Designing an antibody Fv against a Vibrio acyl-CoA synthetase

The target is an acyl-CoA synthetase from Vibrio, or possibly one domain of it: MKKVTVLATALLLSSTAFASTQLNNSATSITTEGFATQEQAMNAGYTLMDEINQMTSSELAKKLPITAYTVSYNSVEVKDIEMHIEAFSKKRGEVQYRAVVDVDYQYESRDS

The starting antibody Fv is: VH: QVQLVQSGAEVKKPGSSVKVSCKASGGTLSNYHVSWVRQAPGQGLEYLGEVFPYDGSTNYNKKFKGRVTITADKSTSTAYMELSSLRSEDTAVYYCARDGDSTTLIADALAYWGQGTMVTVSS VL: DVVMTQSPLSLPVTLGQPASISCRSSQSYSIDWRKMFFNWFQQRPGQSPRRLIYKVSNRDSGVPDRFSGSGSGTDFTLKISRVEAEDVGVYYCMQGLHEPYTFGQGTKLEIK

Predicted complex (target, then binder):
Amino acid sequence: MKKVTVLATALLLSSTAFASTQLNNSATSITTEGFATQEQAMNAGYTLMDEINQMTSSELAKKLPITAYTVSYNSVEVKDIEMHIEAFSKKRGEVQYRAVVDVDYQYESRDS
Amino acid sequence: QVQLVQSGAEVKKPGSSVKVSCKASGGTLSNYHVSWVRQAPGQGLEYLGEVFPYDGSTNYNKKFKGRVTITADKSTSTAYMELSSLRSEDTAVYYCARDGDSTTLIADALAYWGQGTMVTVSS
Amino acid sequence: DVVMTQSPLSLPVTLGQPASISCRSSQSYSIDWRKMFFNWFQQRPGQSPRRLIYKVSNRDSGVPDRFSGSGSGTDFTLKISRVEAEDVGVYYCMQGLHEPYTFGQGTKLEIK
Repeated sequence: MKKVTVLATALLLSSTAFASTQLNNSATSITTEGFATQEQAMNAGYTLMDEINQMTSSELAKKLPITAYTVSYNSVEVKDIEMHIEAFSKKRGEVQYRAVVDVDYQYESRDS
Repeated sequence: QVQLVQSGAEVKKPGSSVKVSCKASGGTLSNYHVSWVRQAPGQGLEYLGEVFPYDGSTNYNKKFKGRVTITADKSTSTAYMELSSLRSEDTAVYYCARDGDSTTLIADALAYWGQGTMVTVSS
Repeated sequence: DVVMTQSPLSLPVTLGQPASISCRSSQSYSIDWRKMFFNWFQQRPGQSPRRLIYKVSNRDSGVPDRFSGSGSGTDFTLKISRVEAEDVGVYYCMQGLHEPYTFGQGTKLEIK
């Protein structure tokens, strides 16, 4: 009862060493322009979320920041998406609202 | 610098198919989208679709879905566009174009263009 | 489909004078994320198209600094500060965010 463990270990190391794929987790935020009301900002945020949620893996790969050298465009997946509203002001007495859409996504890349 | 060299002009009958090739030299296609754009005589530019040769993923303009097939061969650095059920309205110059050399590839589409392939459809 | 509407469609210009080409989209590109996918192309007589400007305002390699792009929302502009004989051709705007990617009708620039 000896050598099966060694053989299995050698085969696994050999196989994984030549087929290296990395799973990457990434996040980005997309901010809408400013609006006079929270409702307008929220609607713009929903539109942005809908655009992203309707994209295919290949579309996401071209629209979200990915810095890996070799990427599987079929592997890109949104894991979480949420929105919040920010109030902001560029001039005294003038308040605007914008939506911030936070996107968490995952993708596969290869070293080589 | 990468150069895209396309196959020669073709004359086709209505109802037939055409397959245009696009070969890269001085660079590769593997990790870049290859897009196809056509231009009817005296008209503007019309996007057909694209392929990502590394994983074979495609996107097609729905106007041509069912008639267009875009493929790539990584080993020969060649992309192909096949258009079936040809009509006279398909008479155009067909261009291939590749992404730029950006490290992220985002927002870098259609950076390098082939010389174009004239496809004439007439009875 | 996103409609890209160029104006003017024909642009005769005197050598050495400025030229301006407008592009209006049916989709708003007010936020930076959407603007990344807005491009200009030049097609000289008898030649393939050439990407001129990407991300609204970034000149491609080898493009003279007399070319500039600007815009936000639905209105985008390509400017040539001093037209030269080599600038003759057709200019196209393009959006690459929403599939299918779409071009404007083209603006034919000619020396008068």

The site spans helical residues, including L48, E51, E59, K62, K63 and Y73, along with nearby loops and strands. Binder residues always carry VH or VL, unprefixed residues belong to the target, and numbering is sequential along each chain. All structures and binding effects here are model predictions, so experiments might show something different.

Q: The starting design is our first parent. VH T104 rests on T67, and the backbone of VL G96 hydrogen-bonds to K63. Is VH T104F with VL G96S predicted to be beneficial, detrimental or neutral?

A: Neutral, so the parent stays. Both new residues keep the old contacts. Elsewhere VH N31 meets T70, while VL S30 loses a hydrogen bond to E33 and VL E99 its salt bridge to K62. These shifts may offset one another.

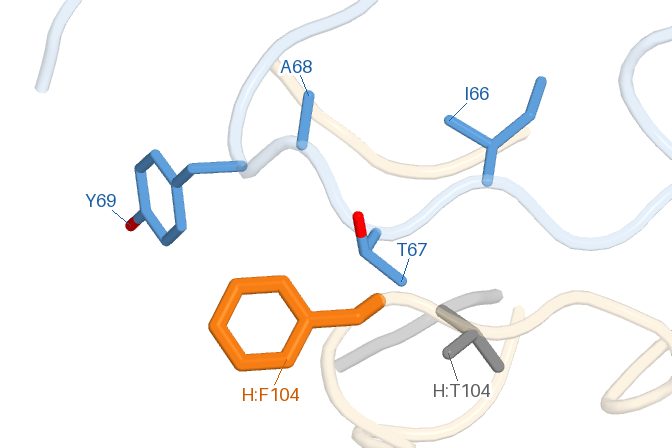
VH T104F is shown with the old side chain in gray, the new one in orange, and target residues I66, T67, A68 and Y69 in blue. Dashes in these pictures mark polar contacts in a single prediction; some don't hold up in repeat predictions, and the text doesn't count them.

Q: Evaluate VH T104F alone, replacing the threonine that lies against T67. Should we expect a better binder, a worse one or an equivalent?

A: Equivalent, by prediction, and the parent is unchanged. Phenylalanine also lies against T67, while VL W33 loses its packing with K63 and VL E99 its bridge to K62. The larger ring apparently adds little.

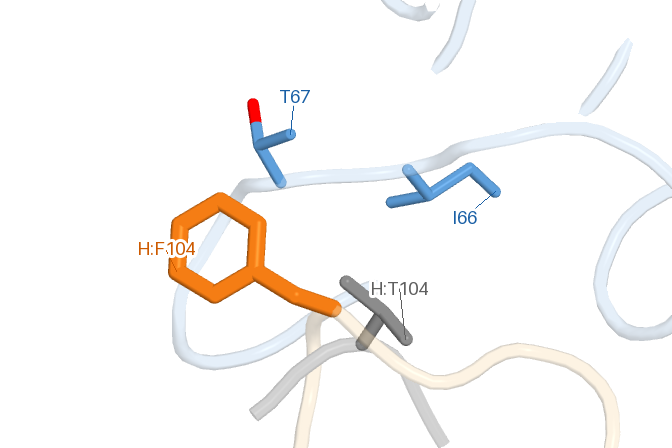
VH T104F is shown beside I66 and T67.

Q: VH S57 grazes Y73 and N74. VL E99 forms a salt bridge with K62 but also sits against E59. Claim: VH S57A with VL E99L improves predicted binding. Agree or disagree?

A: Agree, and this mutant becomes the parent. Alanine settles against Y73, and leucine keeps the contact with E59 without bringing a negative charge. Relief of that repulsion may outweigh the lost salt bridge, though neither mutation can be credited separately.

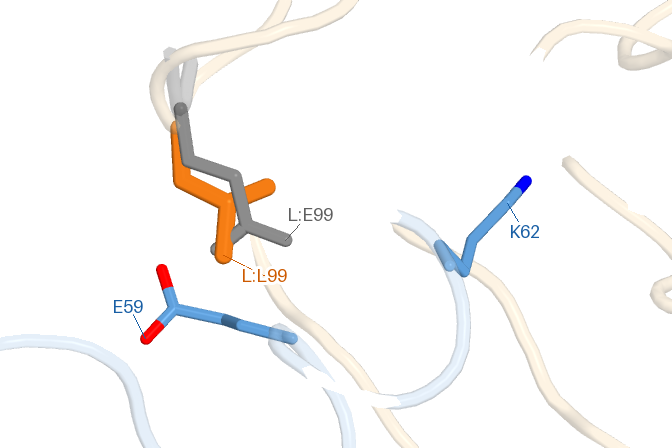
VL E99L is shown beside E59 and K62.

Q: VL W33 nestles against I30, L48 and I52 and hydrogen-bonds to the backbone of K63. Choose a label for the computed effect of VL W33F: beneficial, detrimental or neutral?

A: Strongly detrimental, so tryptophan stays. The mutant cannot be placed reliably on the target. Phenylalanine is smaller and lacks the indole NH, so it probably sacrifices both hydrophobic coverage and the hydrogen bond.

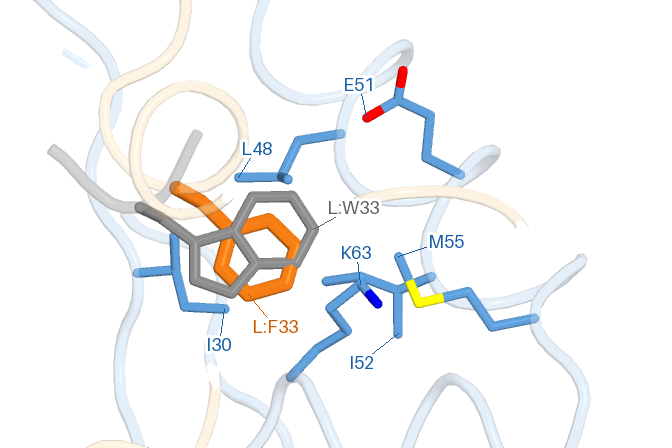
VL W33F is shown among I30, L48, E51, I52, M55 and K63.

Q: VH T104 now only brushes I66 and T67, while VL I31 contacts T32 and L48. Evaluate VH T104F with VL I31S: is modelled binding better, worse or equivalent?

A: Better, and both mutations are carried forward. Phenylalanine leans on T67, and serine keeps T32 but leaves L48. Since VH T104F alone is neutral in the earlier parent, the gain may come from a small polar residue suiting T32, but serine is not tested alone.

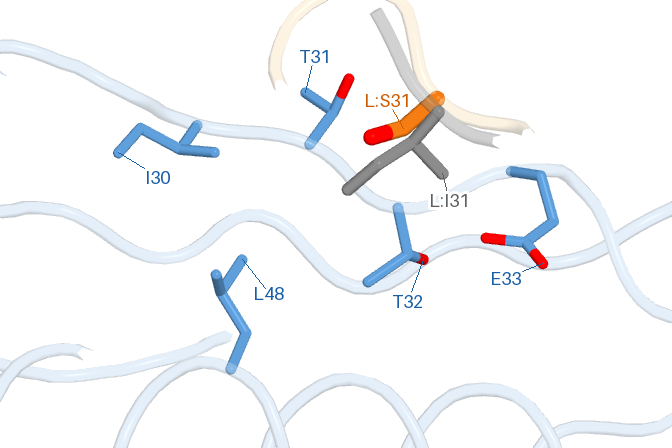
VL I31S is shown with I30, T31, T32, E33 and L48.

Q: VH I106 lies against K63 and L64, and VL L97 against K63. Claim: VH I106R with VL L97I is predicted to bind better than the parent. Agree or disagree?

A: Disagree; predicted binding is far worse, and the pair is dropped. No dependable bound structure emerges. Arginine may be repelled by K63, and isoleucine's branching may fit poorly, but either or both could be responsible.

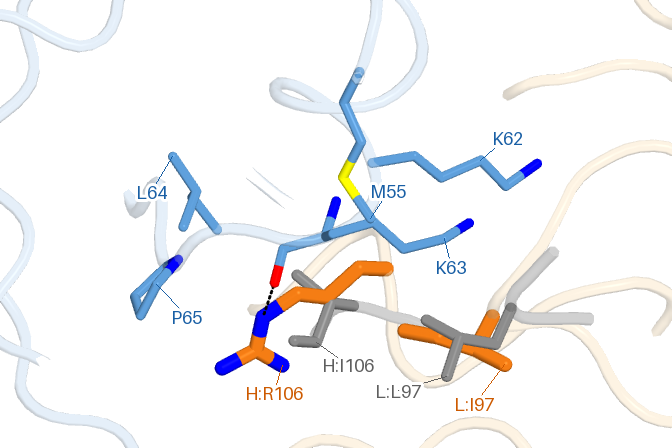
VH I106R and VL L97I are shown with M55, K62, K63, L64 and P65.

Q: VH T103 has no consistent contact with the target. Which label fits the prediction for VH T103S: beneficial, detrimental or neutral?

A: Neutral, and the parent stands. Serine also finds no lasting partner, although VH Y54 regains contact with R110. The missing methyl group probably matters little here.

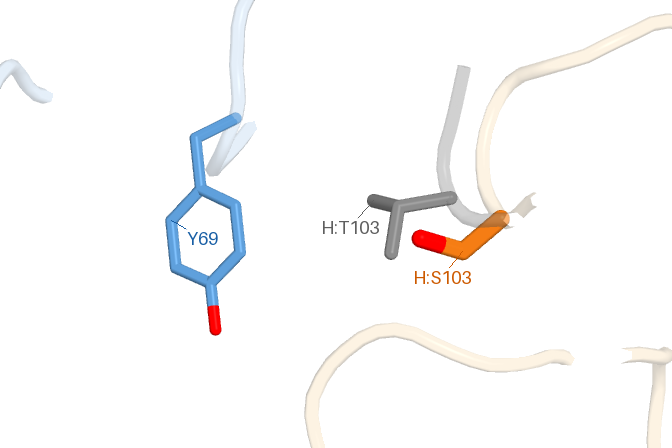
VH T103S is shown near Y69.

Q: Evaluate VH I106Q, which replaces the isoleucine resting on K63 and L64. Is the expected result a better binder, a worse one or an equivalent?

A: A worse binder in the prediction, so isoleucine stays. Glutamine touches K62 and L64 and even hydrogen-bonds to the K63 backbone. That bond may not repay the cost of taking a polar group out of water. A preference for nonpolar packing would fit the arginine mutant too.

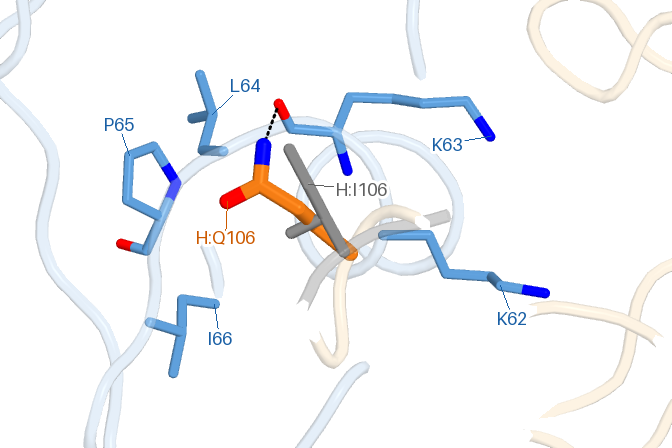
VH I106Q is shown beside K62, K63, L64, P65 and I66.

Q: VL R34 forms a salt bridge with E51. Claim: VL R34L has better computed binding than the parent. Agree or disagree?

A: Disagree; it comes out far worse and is discarded. Leucine makes no stable contact, and extra packing by neighbouring VL W33 does not rescue the mutant. The charge pair with E51 is probably what is missed.

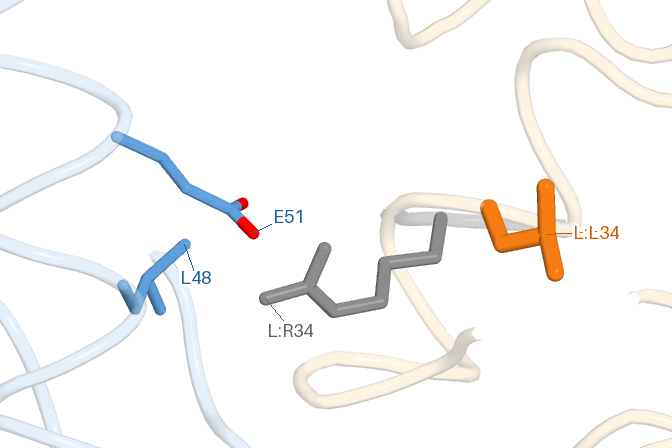
VL R34L is shown with L48 and E51.

Q: VL M36 makes no lasting contact with the target. Is the modelled effect of VL M36S beneficial, detrimental or neutral?

A: Beneficial, and this mutant is the new parent. Serine does not engage the target either, so the contacts do not explain the gain. An effect on the shape of the first VL binding loop is one possibility.

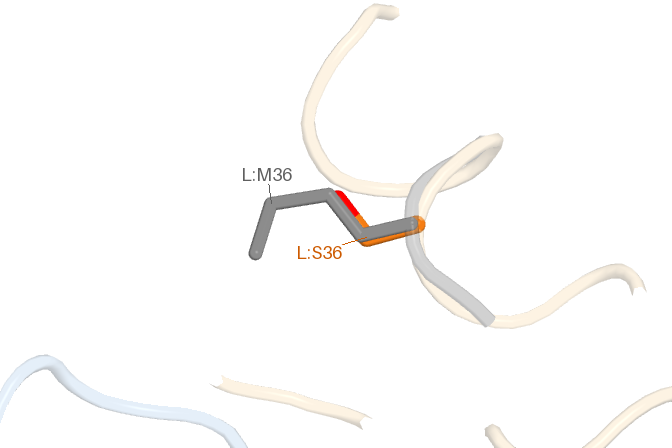
VL M36S is shown with no target residue close enough to draw.

Q: VL L97 presses against K63. Evaluate VL L97Q: is predicted binding better, worse or equivalent?

A: Much worse, so leucine remains. Glutamine only skims E51 and K63, and a new hydrogen bond from VL S31 to the T31 backbone does not compensate. Lysine has a long hydrocarbon stem beneath its charge, which leucine probably covers better than an amide can.

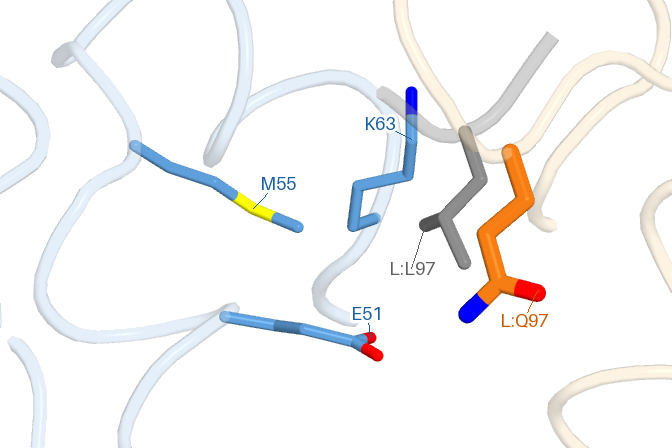
VL L97Q is shown with E51, M55 and K63.

Q: VL D32 has no regular partner on the target. Claim: VL D32E is expected to bind better than the parent. Agree or disagree?

A: Disagree; the prediction is about equal, and aspartate stays. Glutamate keeps the charge, and its extra reach apparently finds nothing to hold.

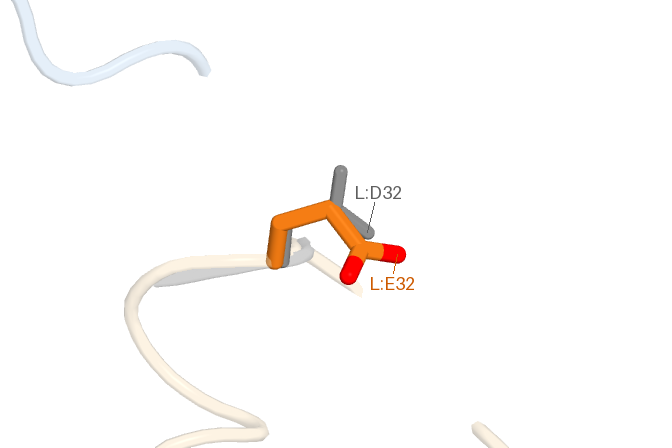
VL D32E is shown with no target residue within drawing range.

Q: In the present parent, VL W33 contacts I30 and L48 and hydrogen-bonds to the K63 backbone. Choose the predicted effect of VL W33F in this setting: beneficial, detrimental or neutral?

A: Strongly detrimental again, and tryptophan is retained. Once more there is no trustworthy bound arrangement. The nearby mutations do not seem to have eased the need for the large ring and its NH.

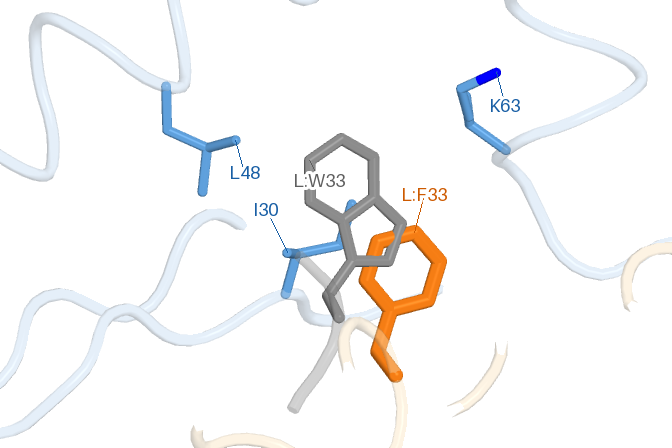
VL W33F is shown with I30, L48 and K63.

Q: VL H98 lightly touches E51. Evaluate VL H98Q: is computed binding better, worse or equivalent?

A: Far worse, so histidine stays. Glutamine grazes E59 instead, VH D55 shifts its packing from N74 to Y73, and the VL G96 backbone gains a hydrogen bond to K63. These small changes do not explain so large a loss, though histidine may help organize the region around E51.

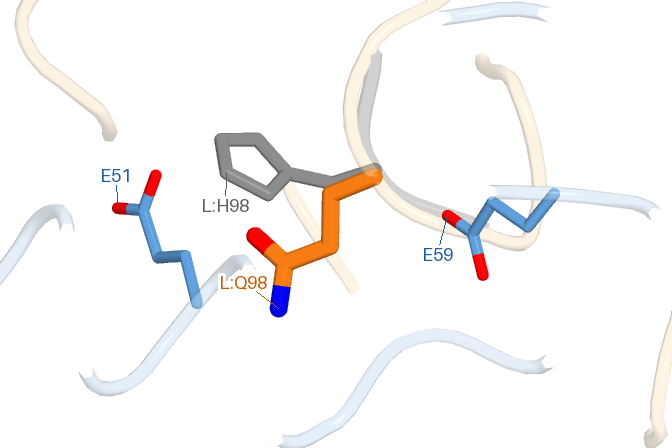
VL H98Q is shown with E51 and E59.

Q: VH H33 sits against K62 and Y73. Claim: VH H33A is a better predicted binder than the parent. Agree or disagree?

A: Agree, and the mutation is kept. Alanine hardly reaches K62, but VH N31 gains packing with Y69 and VH D55 with Y73, while a backbone hydrogen bond between VH D55 and N74 is lost. Removing the ring may give neighbouring residues room to settle.

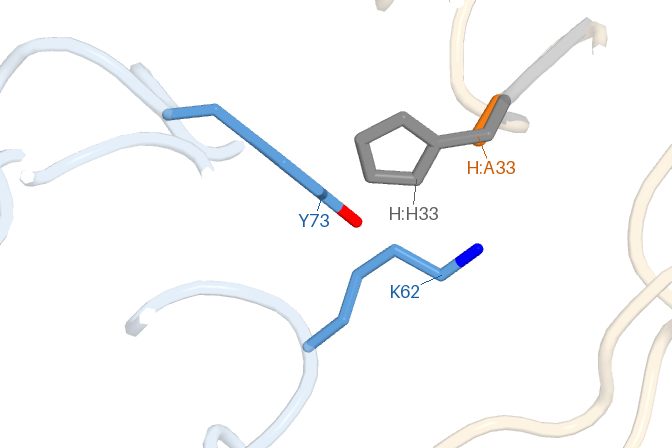
VH H33A is shown beside K62 and Y73.

The best design overall carries VH H33A, VH S57A and VH T104F, together with VL I31S, VL M36S and VL E99L. It is predicted to bind far better than the start, with a confidently modelled interface.

Its sequence is: VH: QVQLVQSGAEVKKPGSSVKVSCKASGGTLSNYAVSWVRQAPGQGLEYLGEVFPYDGATNYNKKFKGRVTITADKSTSTAYMELSSLRSEDTAVYYCARDGDSTFLIADALAYWGQGTMVTVSS VL: DVVMTQSPLSLPVTLGQPASISCRSSQSYSSDWRKSFFNWFQQRPGQSPRRLIYKVSNRDSGVPDRFSGSGSGTDFTLKISRVEAEDVGVYYCMQGLHLPYTFGQGTKLEIK

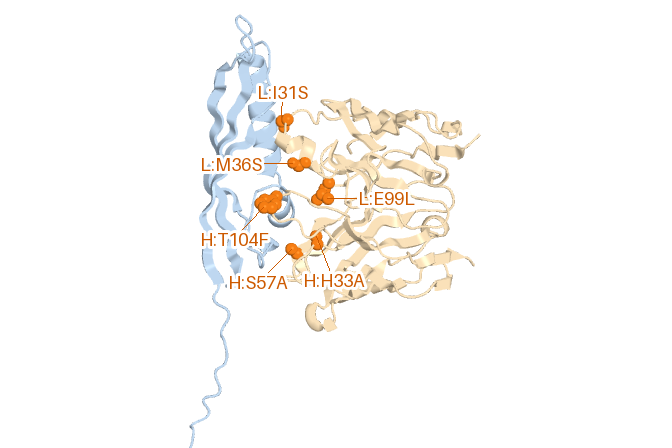
The whole final complex is shown with the target in pale blue, the binder in pale orange, and side chains that differ from the start as orange spheres.

What, then, does this target want from a binder? The predictions favor nonpolar packing around K63, supplied by VH I106, VL L97 and VL F37, and a tryptophan at VL 33 that covers I30 and L48 while bonding to the K63 backbone. They favor arginine at VL 34 and histidine at VL 98, which partner E51 through a salt bridge and a hydrogen bond in the final model. There, acidic VH E50 and VH D99 pair with K62, and VH F52, VH Y54 and VH D55 hold the stretch from T70 to N74, although no mutant tests those positions.

The predictions also favor small residues at VH 33 and VL 36. With the caution due to paired mutations, they support small residues at VH 57 and VL 31 and an uncharged one at VL 99, beside E59. They argue against shrinking the tryptophan, replacing either partner of E51, or putting polar side chains at VH 106 or VL 97, even when a new hydrogen bond results.